The target presents a chemical problem in two parts. One part is greasy: F47, I66, L82 and L90 offer a nonpolar surface that wants nonpolar partners and little water. The other is polar and aromatic: Y53, R55, Y10 and R8 carry groups that can hydrogen bond or hold charge, and the backbone at A49 and N50 offers further hydrogen bonds. A binder has to satisfy both at once, mostly from one helix.

The target is the non-repeat region of UDP-3-O-[3-hydroxymyristoyl] glucosamine N-acyltransferase from Marinobacter, an enzyme of lipid A synthesis. All the structures and outcomes below are computed by a model, and none is measured.

Target sequence: MELTMTKRSYRLGDIASELGAELKGNPDTEINGLATLQAASPGQIAFLANPSYGRYLTETSASAVILSQSTADQCPTNVLLLDNPYLAMLA

Starting binder, a 64-residue minibinder: SPEIERIMQKYYNRLNLELGEILMRAVDEGKSAKQIDKNEVRNAIQEVMSDMAREIQAAKKAMQ

Co-folded model of the target and the binder:
């Protein structure tokens, strides 16, 4: 499987709307890449699959994190809350 | 064991990236997260966990 993302800027509010996620934060935040929580730079979005790795939330430089409701309050940056079975499968 | 923890962290990072890529591809295709193919997600998780298990087993043998 190959991901061929166009190299474009996304508006965070639009990402949330397309995914069906709840946004806590600034919908006008610009997103232009994906990275891990530990490696993320401003402008990048990260996904947190396993709550036991939530320790990186307080130190991340990501502009947004996609995560479940149970870890949302720990995140110091924009959050996309995603109610989906993929997170449940990982928990 | 620090070596086992390093291996687990490596594969967990890979999993987070792969699942994040699946989510962003859904955005590019105009799909919600609920429309994502669950078999694709399951296969990605299984491949990562299988690879991690093999590397952990090899590391344990090297410690003997």
């Amino acid at each position: 499987m190959e991901l061929t993302m166009t190299k474009r800027s996304y508006r965070l509010g639009d990402i949330a709307s397309e995914l069906g996620a709840e946004l806590k934060g600034n919908p006008d935040t610009e997103i232009n890449g994906l990275a891990t929580l530990q490696a993320a730079s401003p402008g990048q979005i990260a996904f947190l699959a396993n709550p036991s790795y939530g320790r990186y939330l307080t130190e991340t430089s990501a502009s947004a994190v996609i995560l479940s409701q149970s870890t949302a309050d720990q995140c110091p940056t924009n959050v996309l809350l995603l109610d989906n079975p993929y997170l449940a499968m990982l928990a | 064991s620090p070596e086992i923890e390093r291996i687990m962290q490596k594969y967990y990072n890979r999993l987070n990236l792969e699942l994040g890529e699946i989510l962003m591809r859904a955005v590019d295709e105009g799909k919600s997260a609920k429309q994502i193919d669950k078999n694709e997600v399951r296969n990605a998780i299984q491949e990562v966990m299988s690879d991690m298990a093999r590397e952990i087993q090899a590391a344990k043998k090297a410690m003997q």

This is the first working design. In its modelled complex, helix 1 does most of the work. The binder's L19 and L23 cover the target's F47, Y12 and Q9 meet Y53, N16 hydrogen bonds to the backbone of A49, and D28 forms a salt bridge with R8. Helix 2 adds V41 against Y86 and I45 against L90. Each candidate below changes two binder residues of the current working design.

**Candidate 1: positions 28 and 36**

Q: The mutations are D to E at position 28, near the end of helix 1, and I to M at position 36, in the loop. What does one extra carbon in an acid do here?

A: The pair is expected to reduce affinity greatly, and the working design stays. D28 pairs with R8 and hydrogen bonds to Y10, while I36 only grazes Y86. With both changed, the model finds no placement it trusts. E keeps the charge but is longer, so perhaps it fits poorly beside Y10; the pairing leaves this open.

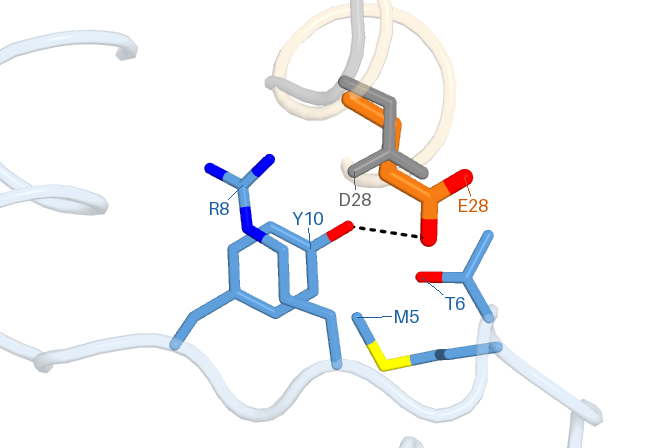
Binder position 28, D to E, with target residues M5, T6, R8 and Y10; the old side chain is gray, the new one orange and the target blue. Only one of the repeated predictions is pictured each time, with dashes for its possible hydrogen bonds; a bond that most other predictions lack is treated as absent in the text.

**Candidate 2: positions 9 and 33**

Q: Now Q to E at position 9, in helix 1, and A to G at position 33, in the loop. Does a charge help, and does the loop tolerate losing a methyl group?

A: A large reduction in affinity is expected, so neither mutation is kept. Q9 lies against Y53 and hydrogen bonds to R55; A33 touches L82 and shares a backbone hydrogen bond with the target's L19. No reliable pose survives. An acid near R55 looks reasonable on charge alone, so the contacts do not explain the failure, though glycine's added flexibility may contribute.

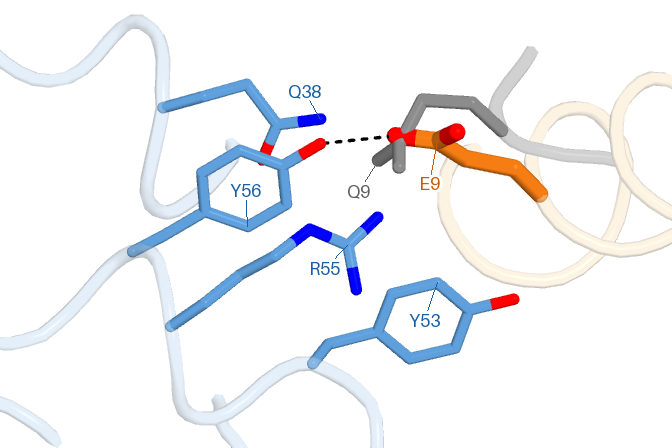
Binder position 9, Q to E, with target residues Q38, Y53, R55 and Y56.

**Candidate 3: positions 21 and 42**

Q: E to K at position 21 reverses a charge in helix 1, and R to G at position 42 removes a side chain from helix 2. How much do these places matter?

A: Affinity is expected to stay about the same, and the working design is unchanged. E21 rests on L3 and L34; K21 keeps only L34. R42 merely brushes M89, and G42 has no lasting contact. The binder's S32 gains a backbone hydrogen bond with E18. Neither original side chain makes a charged contact here, which may be why the swap costs little.

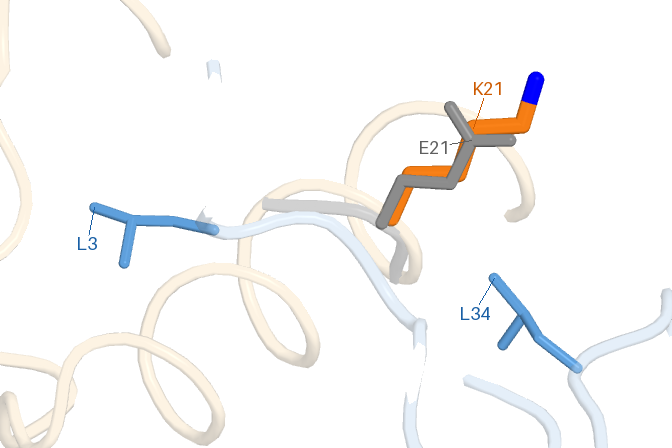
Binder position 21, E to K, with target residues L3 and L34.

**Candidate 4: positions 8 and 16**

Q: Both mutations are in helix 1: M to K at position 8 and N to D at position 16. Can added charge suit this face?

A: Together they are expected to enhance affinity, and this candidate becomes the working design. K8 now lies along Y53, which M8 hardly reached. D16 keeps the hydrogen bond to the backbone of A49 and also contacts F47 and L48. Nearby, E5 bonds to Y53 and Q9 to its backbone, while the D28 salt bridge with R8 disappears. More polar contact around Y53 and the A49 backbone may explain the gain, but the two mutations cannot be credited separately.

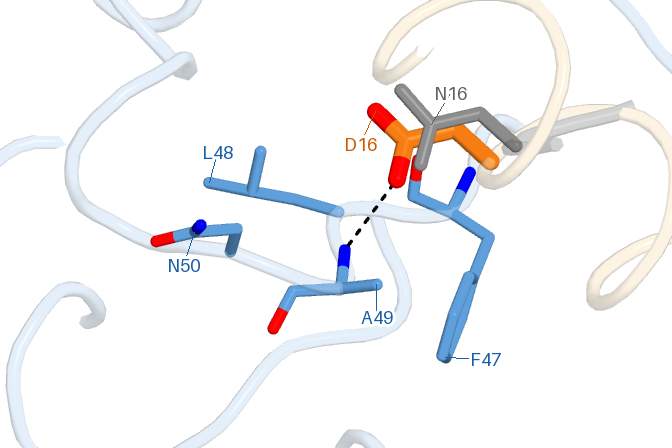
Binder position 16, N to D, with target residues F47, L48, A49 and N50.

**Candidate 5: positions 20 and 31**

Q: G to Q at position 20 puts a side chain on helix 1 where there was none, and K to D at position 31 reverses a charge in the loop. Is there room?

A: The expected effect is a severe loss of affinity, so the working design carries on. G20 sits lightly by L34 and F47, and the backbone of K31 hydrogen bonds to E18. The candidate has no dependable pose. Q20's bulk may crowd the helix, and D31 would bring a negative charge near E18; either could be responsible.

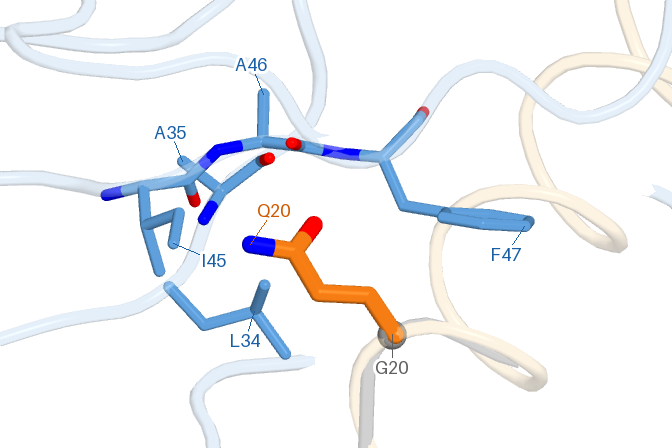
Binder position 20, G to Q, with the variant laid onto the earlier design's pose and target residues L34, A35, I45, A46 and F47.

**Candidate 6: positions 12 and 16**

Q: In helix 1, Y to R at position 12 trades an aromatic ring for a charge, and D to E at position 16 lengthens the acid. Does the charge at 16 suffice by itself?

A: This candidate is expected to reduce affinity, and it is set aside. R12 still lies on Y53 and hydrogen bonds to it, but contact with N50 goes. E16 only skims the surface where D16 had held the A49 backbone. Around them, E5, K8 and the Q9 backbone bond all let go of Y53, though Q9 gains a bond to Q38. The longer acid may be a poorer match than D, with R12 sharing the blame.

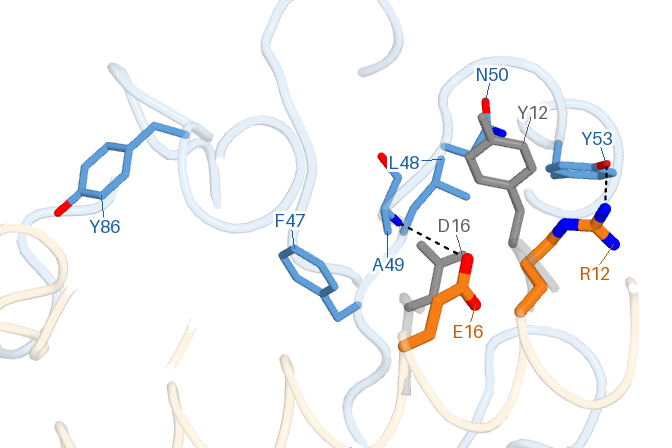
Binder positions 16, D to E, and 12, Y to R, with target residues F47, L48, A49, N50, Y53 and Y86.

**Candidate 7: positions 21 and 42**

Q: E to D at position 21 shortens an acid in helix 1, and R to K at position 42 keeps a positive charge in helix 2. Do new hydrogen bonds always pay?

A: No real change in affinity is expected, and the working design remains. E21 touches L34, whereas D21 contacts L3 and T4 and hydrogen bonds to T4 and to the backbone of T4 and M5. K42 just reaches M89. The binder's E18 also meets M1, and D28 regains its salt bridge with R8. All this yields no predicted benefit, and the contacts do not say why; perhaps the polar groups merely exchange water for protein.

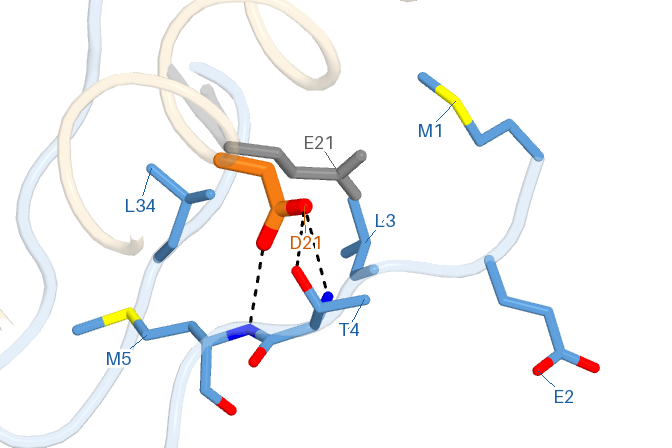
Binder position 21, E to D, with target residues M1, E2, L3, T4, M5 and L34.

**Candidate 8: positions 15 and 36**

Q: Here L to F at position 15 enlarges a nonpolar side chain in helix 1, and I to L at position 36 reshapes one in the loop. Is more greasy surface better?

A: Weaker binding is predicted, so the working design holds. F15 settles on A49, which L15 barely met, and position 36 has no steady contact either way. D28 again pairs with R8. Contacts are gained and none is listed as lost, so they do not account for the result; F's extra size is one possible cause.

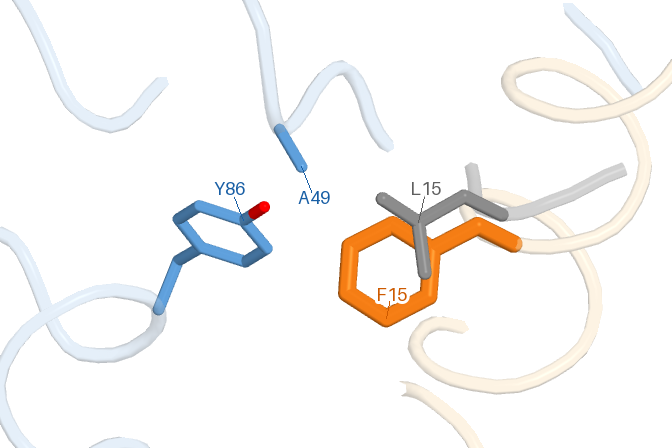
Binder position 15, L to F, with target residues A49 and Y86.

**Candidate 9: positions 13 and 23**

Q: Two arginines enter helix 1: N to R at position 13 and L to R at position 23. Can the site accept them?

A: They are expected to reduce affinity drastically, and the working design is kept. N13 hydrogen bonds to Q38, and L23 is surrounded by F47, I66, L82 and L87. Afterwards the model cannot place the binder with confidence. A charge among those four nonpolar residues is the likelier fault, although R13 is not tested apart from it.

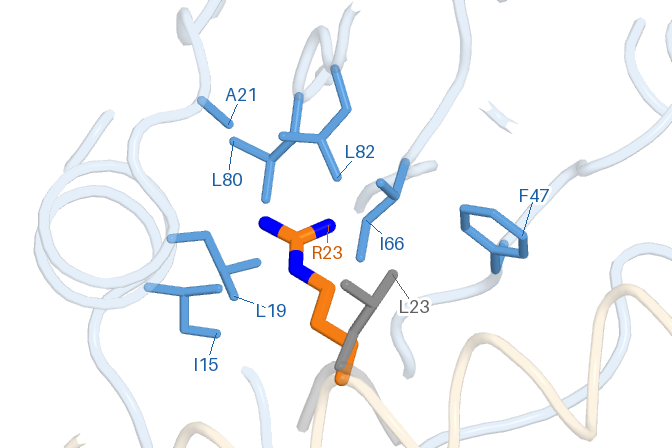
Binder position 23, L to R, with the variant laid onto the earlier design's pose and target residues I15, L19, A21, F47, I66, L80 and L82.

**Candidate 10: positions 16 and 17**

Q: D to W at position 16 brings a large aromatic, and L to V at position 17 trims its neighbor in helix 1. Could W exploit F47?

A: Affinity is expected to fall sharply, and neither mutation goes forward. D16 contacts F47 and L48 and bonds to the A49 backbone; L17 covers M1, L34 and A35. The new pair leaves no trustworthy pose. W lacks D's charge and is far bulkier, which probably hurts, while V17 may also cover less nonpolar surface.

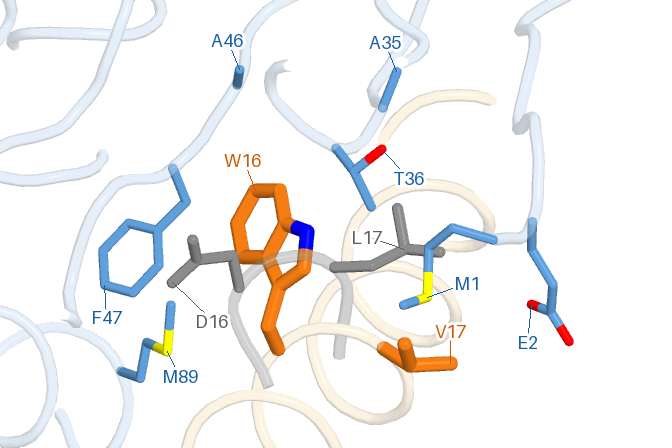
Binder positions 16, D to W, and 17, L to V, with target residues M1, E2, A35, T36, A46, F47 and M89.

**Candidate 11: positions 21 and 24**

Q: E to F at position 21 adds grease to helix 1, and M to N at position 24 takes some away. Does the exchange balance?

A: It does not: a very large drop in affinity is expected, and the working design stands. E21 rests on L34, while M24 fills a space between M5, Y10 and I15. With F21 and N24, the predicted pose falls apart. Polar N is a poor partner for that largely nonpolar group, a plausible reason, but F21 may share in the damage.

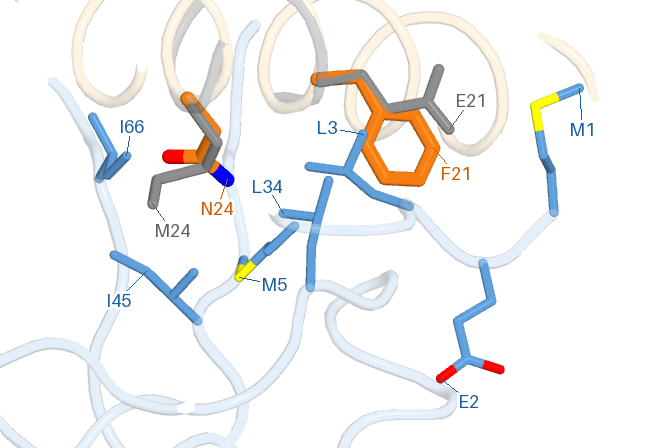
Binder positions 24, M to N, and 21, E to F, with the variant laid onto the earlier design's pose and target residues M1, E2, L3, M5, L34, I45 and I66.

**Candidate 12: positions 23 and 38**

Q: L to V at position 23 makes a nonpolar side chain of helix 1 smaller, and K to E at position 38 reverses a charge in helix 2. What follows?

A: The combination is expected to enhance affinity and becomes the new working design. L23 touches F47, I66, L82 and L87; V23 touches F47 and the target's L19. Position 38 makes no steady contact before or after. Elsewhere, Q9 reaches Y56 and I45 reaches M89. V remains nonpolar, as this spot seems to require, but why the smaller side chain or the new charge should help is not clear from the contacts.

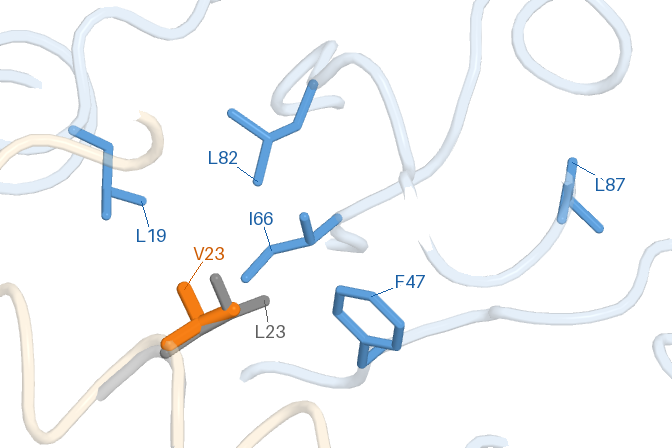
Binder position 23, L to V, with target residues L19, F47, I66, L82 and L87.

**Candidate 13: positions 8 and 20**

Q: K to W at position 8 and G to Y at position 20 add two aromatic rings to helix 1. Would a ring serve Y53 better than K does?

A: Not by this prediction, which has affinity falling steeply; the working design is retained. K8 lies on Y53, and G20 is lightly placed near L34 and F47. No firm pose remains with W8 and Y20. Bulk at position 20 is a reasonable suspect, since Q there also accompanied a collapse, but W8 is not cleared.

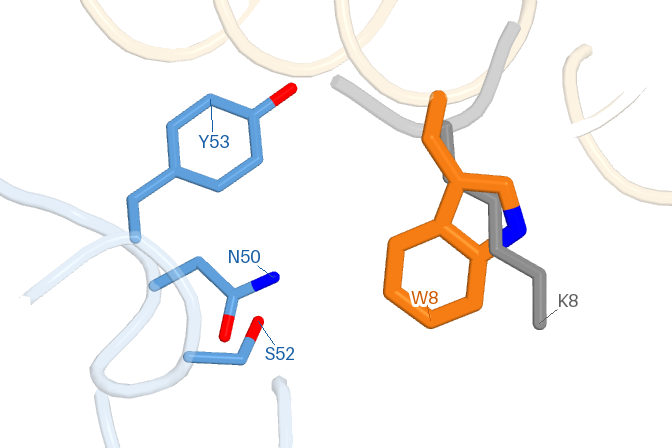
Binder position 8, K to W, with target residues N50, S52 and Y53.

**Candidate 14: positions 16 and 49**

Q: D to S at position 16 of helix 1 removes a charge but keeps a polar group, while M to R at position 49 of helix 2 adds a charge. Is polarity enough?

A: The candidate is expected to reduce affinity, and the working design continues. S16 hydrogen bonds to the F47 backbone but loses the A49 bond and the contact with F47 and L48. R49 gives up L90 for a bond to the M89 backbone. N13 gains T36, while K8 and Q9 loosen from Y53 and I45 from M89. Smaller, uncharged S may simply do less than D, and swapping grease for charge at 49 may add to the loss.

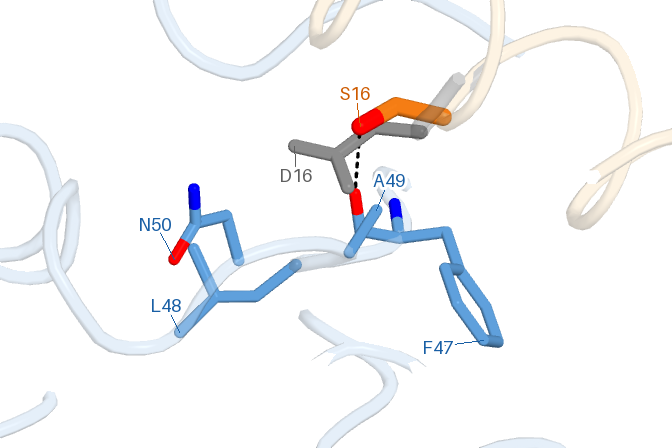
Binder position 16, D to S, with target residues F47, L48, A49 and N50.

**Candidate 15: positions 15 and 16**

Q: Neighbors in helix 1 change together: L to Q at position 15 and D to T at position 16. Can two uncharged polar residues stand in?

A: Affinity is expected to suffer badly, so both are dropped. T16 still touches F47 but loses L48 and the A49 backbone bond, and Q15 only brushes A49. E5, K8 and the Q9 backbone bond release Y53. New contacts from Q9 to Y56, N13 to T36 and E38 to Y86 do not compensate. Loss of the acid at 16 is one likely cause, with loss of the nonpolar L15 another.

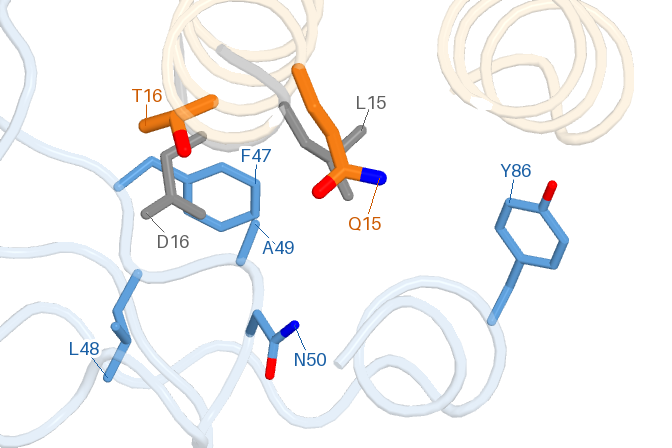
Binder positions 16, D to T, and 15, L to Q, with target residues F47, L48, A49, N50 and Y86.

**Candidate 16: positions 16 and 30**

Q: D to Y at position 16 offers helix 1 a ring with a polar end, and G to D at position 30 puts an acid in the loop. Does Y combine the best of both?

A: It is expected to cost a great deal of affinity, and the working design persists. D16 holds F47, L48 and the A49 backbone; G30 only grazes E18. The prediction offers no convincing pose. Y is large and uncharged where a compact acid worked, and D30 would sit near the like-charged E18, so either may be at fault.

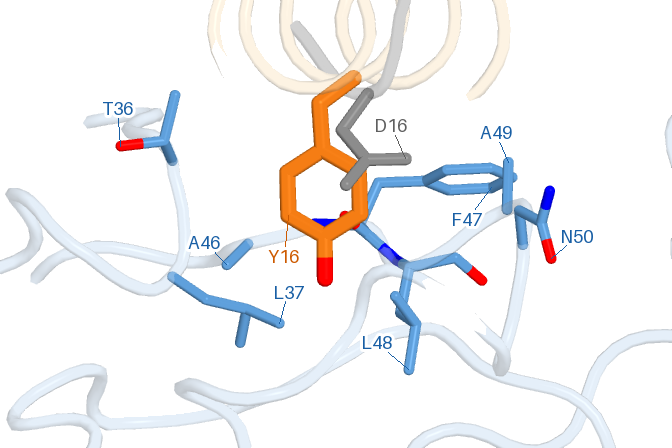
Binder position 16, D to Y, with the variant laid onto the earlier design's pose and target residues T36, L37, A46, F47, L48, A49 and N50.

**Candidate 17: positions 16 and 30**

Q: The same two places change again, with D to I at position 16 and G to Y at position 30. Does a purely nonpolar side chain suit F47 and L48?

A: Much weaker binding is expected, and the working design is untouched. The contacts at stake are those of D16 with F47, L48 and the A49 backbone, plus G30's slight touch on E18. None is confidently replaced. I has no polar group for the A49 backbone, a likely handicap, though bulky Y30 could be harmful too.

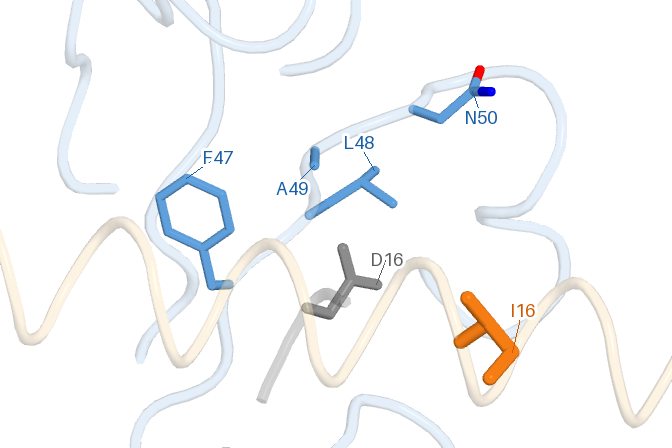
Binder position 16, D to I, with the variant laid onto the earlier design's pose and target residues F47, L48, A49 and N50.

**Candidate 18: positions 5 and 32**

Q: E to Y at position 5, early in helix 1, swaps an acid for a ring, and S to N at position 32 enlarges a polar loop residue. Is contact with Y53 all that counts?

A: Apparently not, since the pair is expected to reduce affinity; the working design is kept. E5 hydrogen bonds to Y53, whereas Y5 lies against it. N32 meets the target's L19, which S32 barely touched, and E38 meets Y86. In return, Q9 loses its contact with Y53 and Y56, and I45 loses M89. The bulkier Y5 may disturb Q9's place, but N32 cannot be excluded.

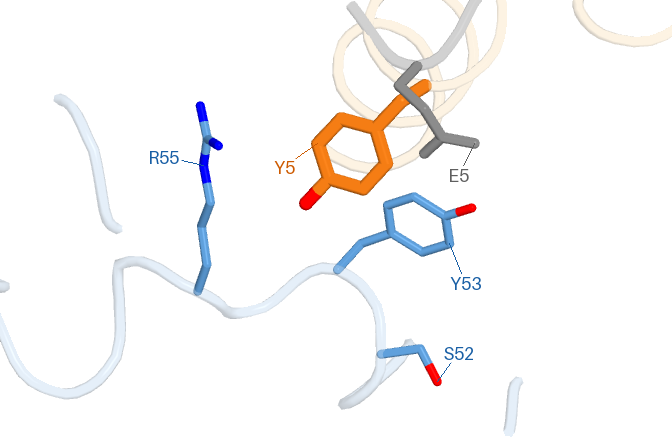
Binder position 5, E to Y, with target residues S52, Y53 and R55.

**Candidate 19: positions 19 and 33**

Q: L to I at position 19 reshapes a nonpolar side chain in helix 1, and A to I at position 33 enlarges one in the loop. Are these conservative?

A: Less so than they look: affinity is expected to drop, and the working design stays. The binder's L19 covers F47 and Y86, but I19 keeps only F47. I33 contacts the target's L19 and N84, while A33's backbone hydrogen bond with that L19 and its contact with L82 vanish. V23 also leaves F47. I33's bulk may displace the loop, with the change at 19 possibly adding to the harm.

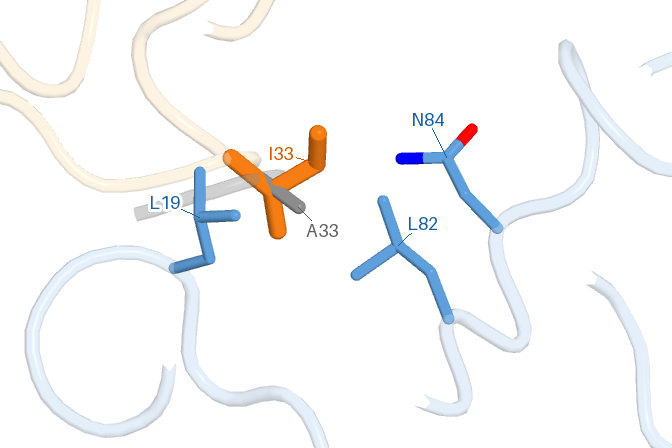
Binder position 33, A to I, with target residues L19, L82 and N84.

**What this target wants from a binder**

The best design overall is the one reached with candidate 12. It carries K8, D16, V23 and E38, and is expected to bind far more strongly than the starting design.

Final binder: SPEIERIKQKYYNRLDLELGEIVMRAVDEGKSAKQIDENEVRNAIQEVMSDMAREIQAAKKAMQ

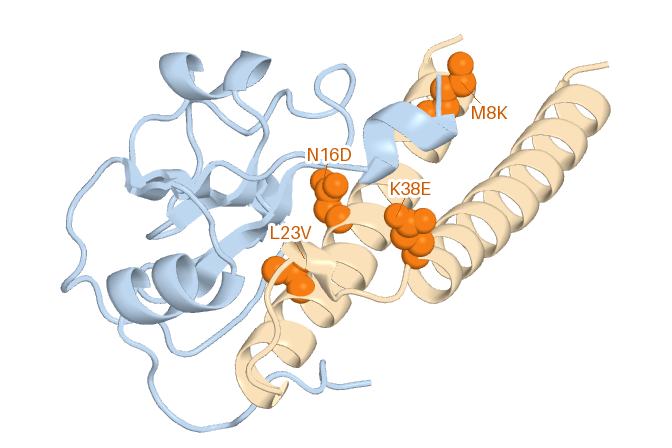
The whole final complex, with the target pale blue, the binder pale orange and the side chains that differ from the start shown as orange spheres.

The predictions favor a helix 1 that is polar at one end and greasy further along. Around Y53, they favor E5, K8, Q9 and Y12 acting as a group; changes at each of these positions come with losses, though always alongside a second mutation. Position 16 gives the most consistent lesson. D contacts F47 and L48 while hydrogen bonding to the A49 backbone, and E, S, T, W, Y and I all fare worse there. A compact acid seems to be wanted, even if every test included a partner mutation.

Further along, the nonpolar surface favors nonpolar side chains: L at 17 and 19, V at 23 and M at 24. At 23, V appears in an improved design and R in a collapsed one. D28 beside Y10 is best left alone, but its salt bridge with R8 comes and goes without tracking predicted affinity. In helix 2, I45 and M49 serve M89 and L90 with nonpolar contact.

The predictions also advise against bulk at G20 and changes at G30, and favor keeping A33, since both smaller G and larger I accompany losses. Positions 21 and 42 look more forgiving, except that F21 appears in a failed pair. The broader lesson is that a new contact is no guarantee of a gain: what matters is whether the side chain suits its surroundings and leaves its neighbors in place.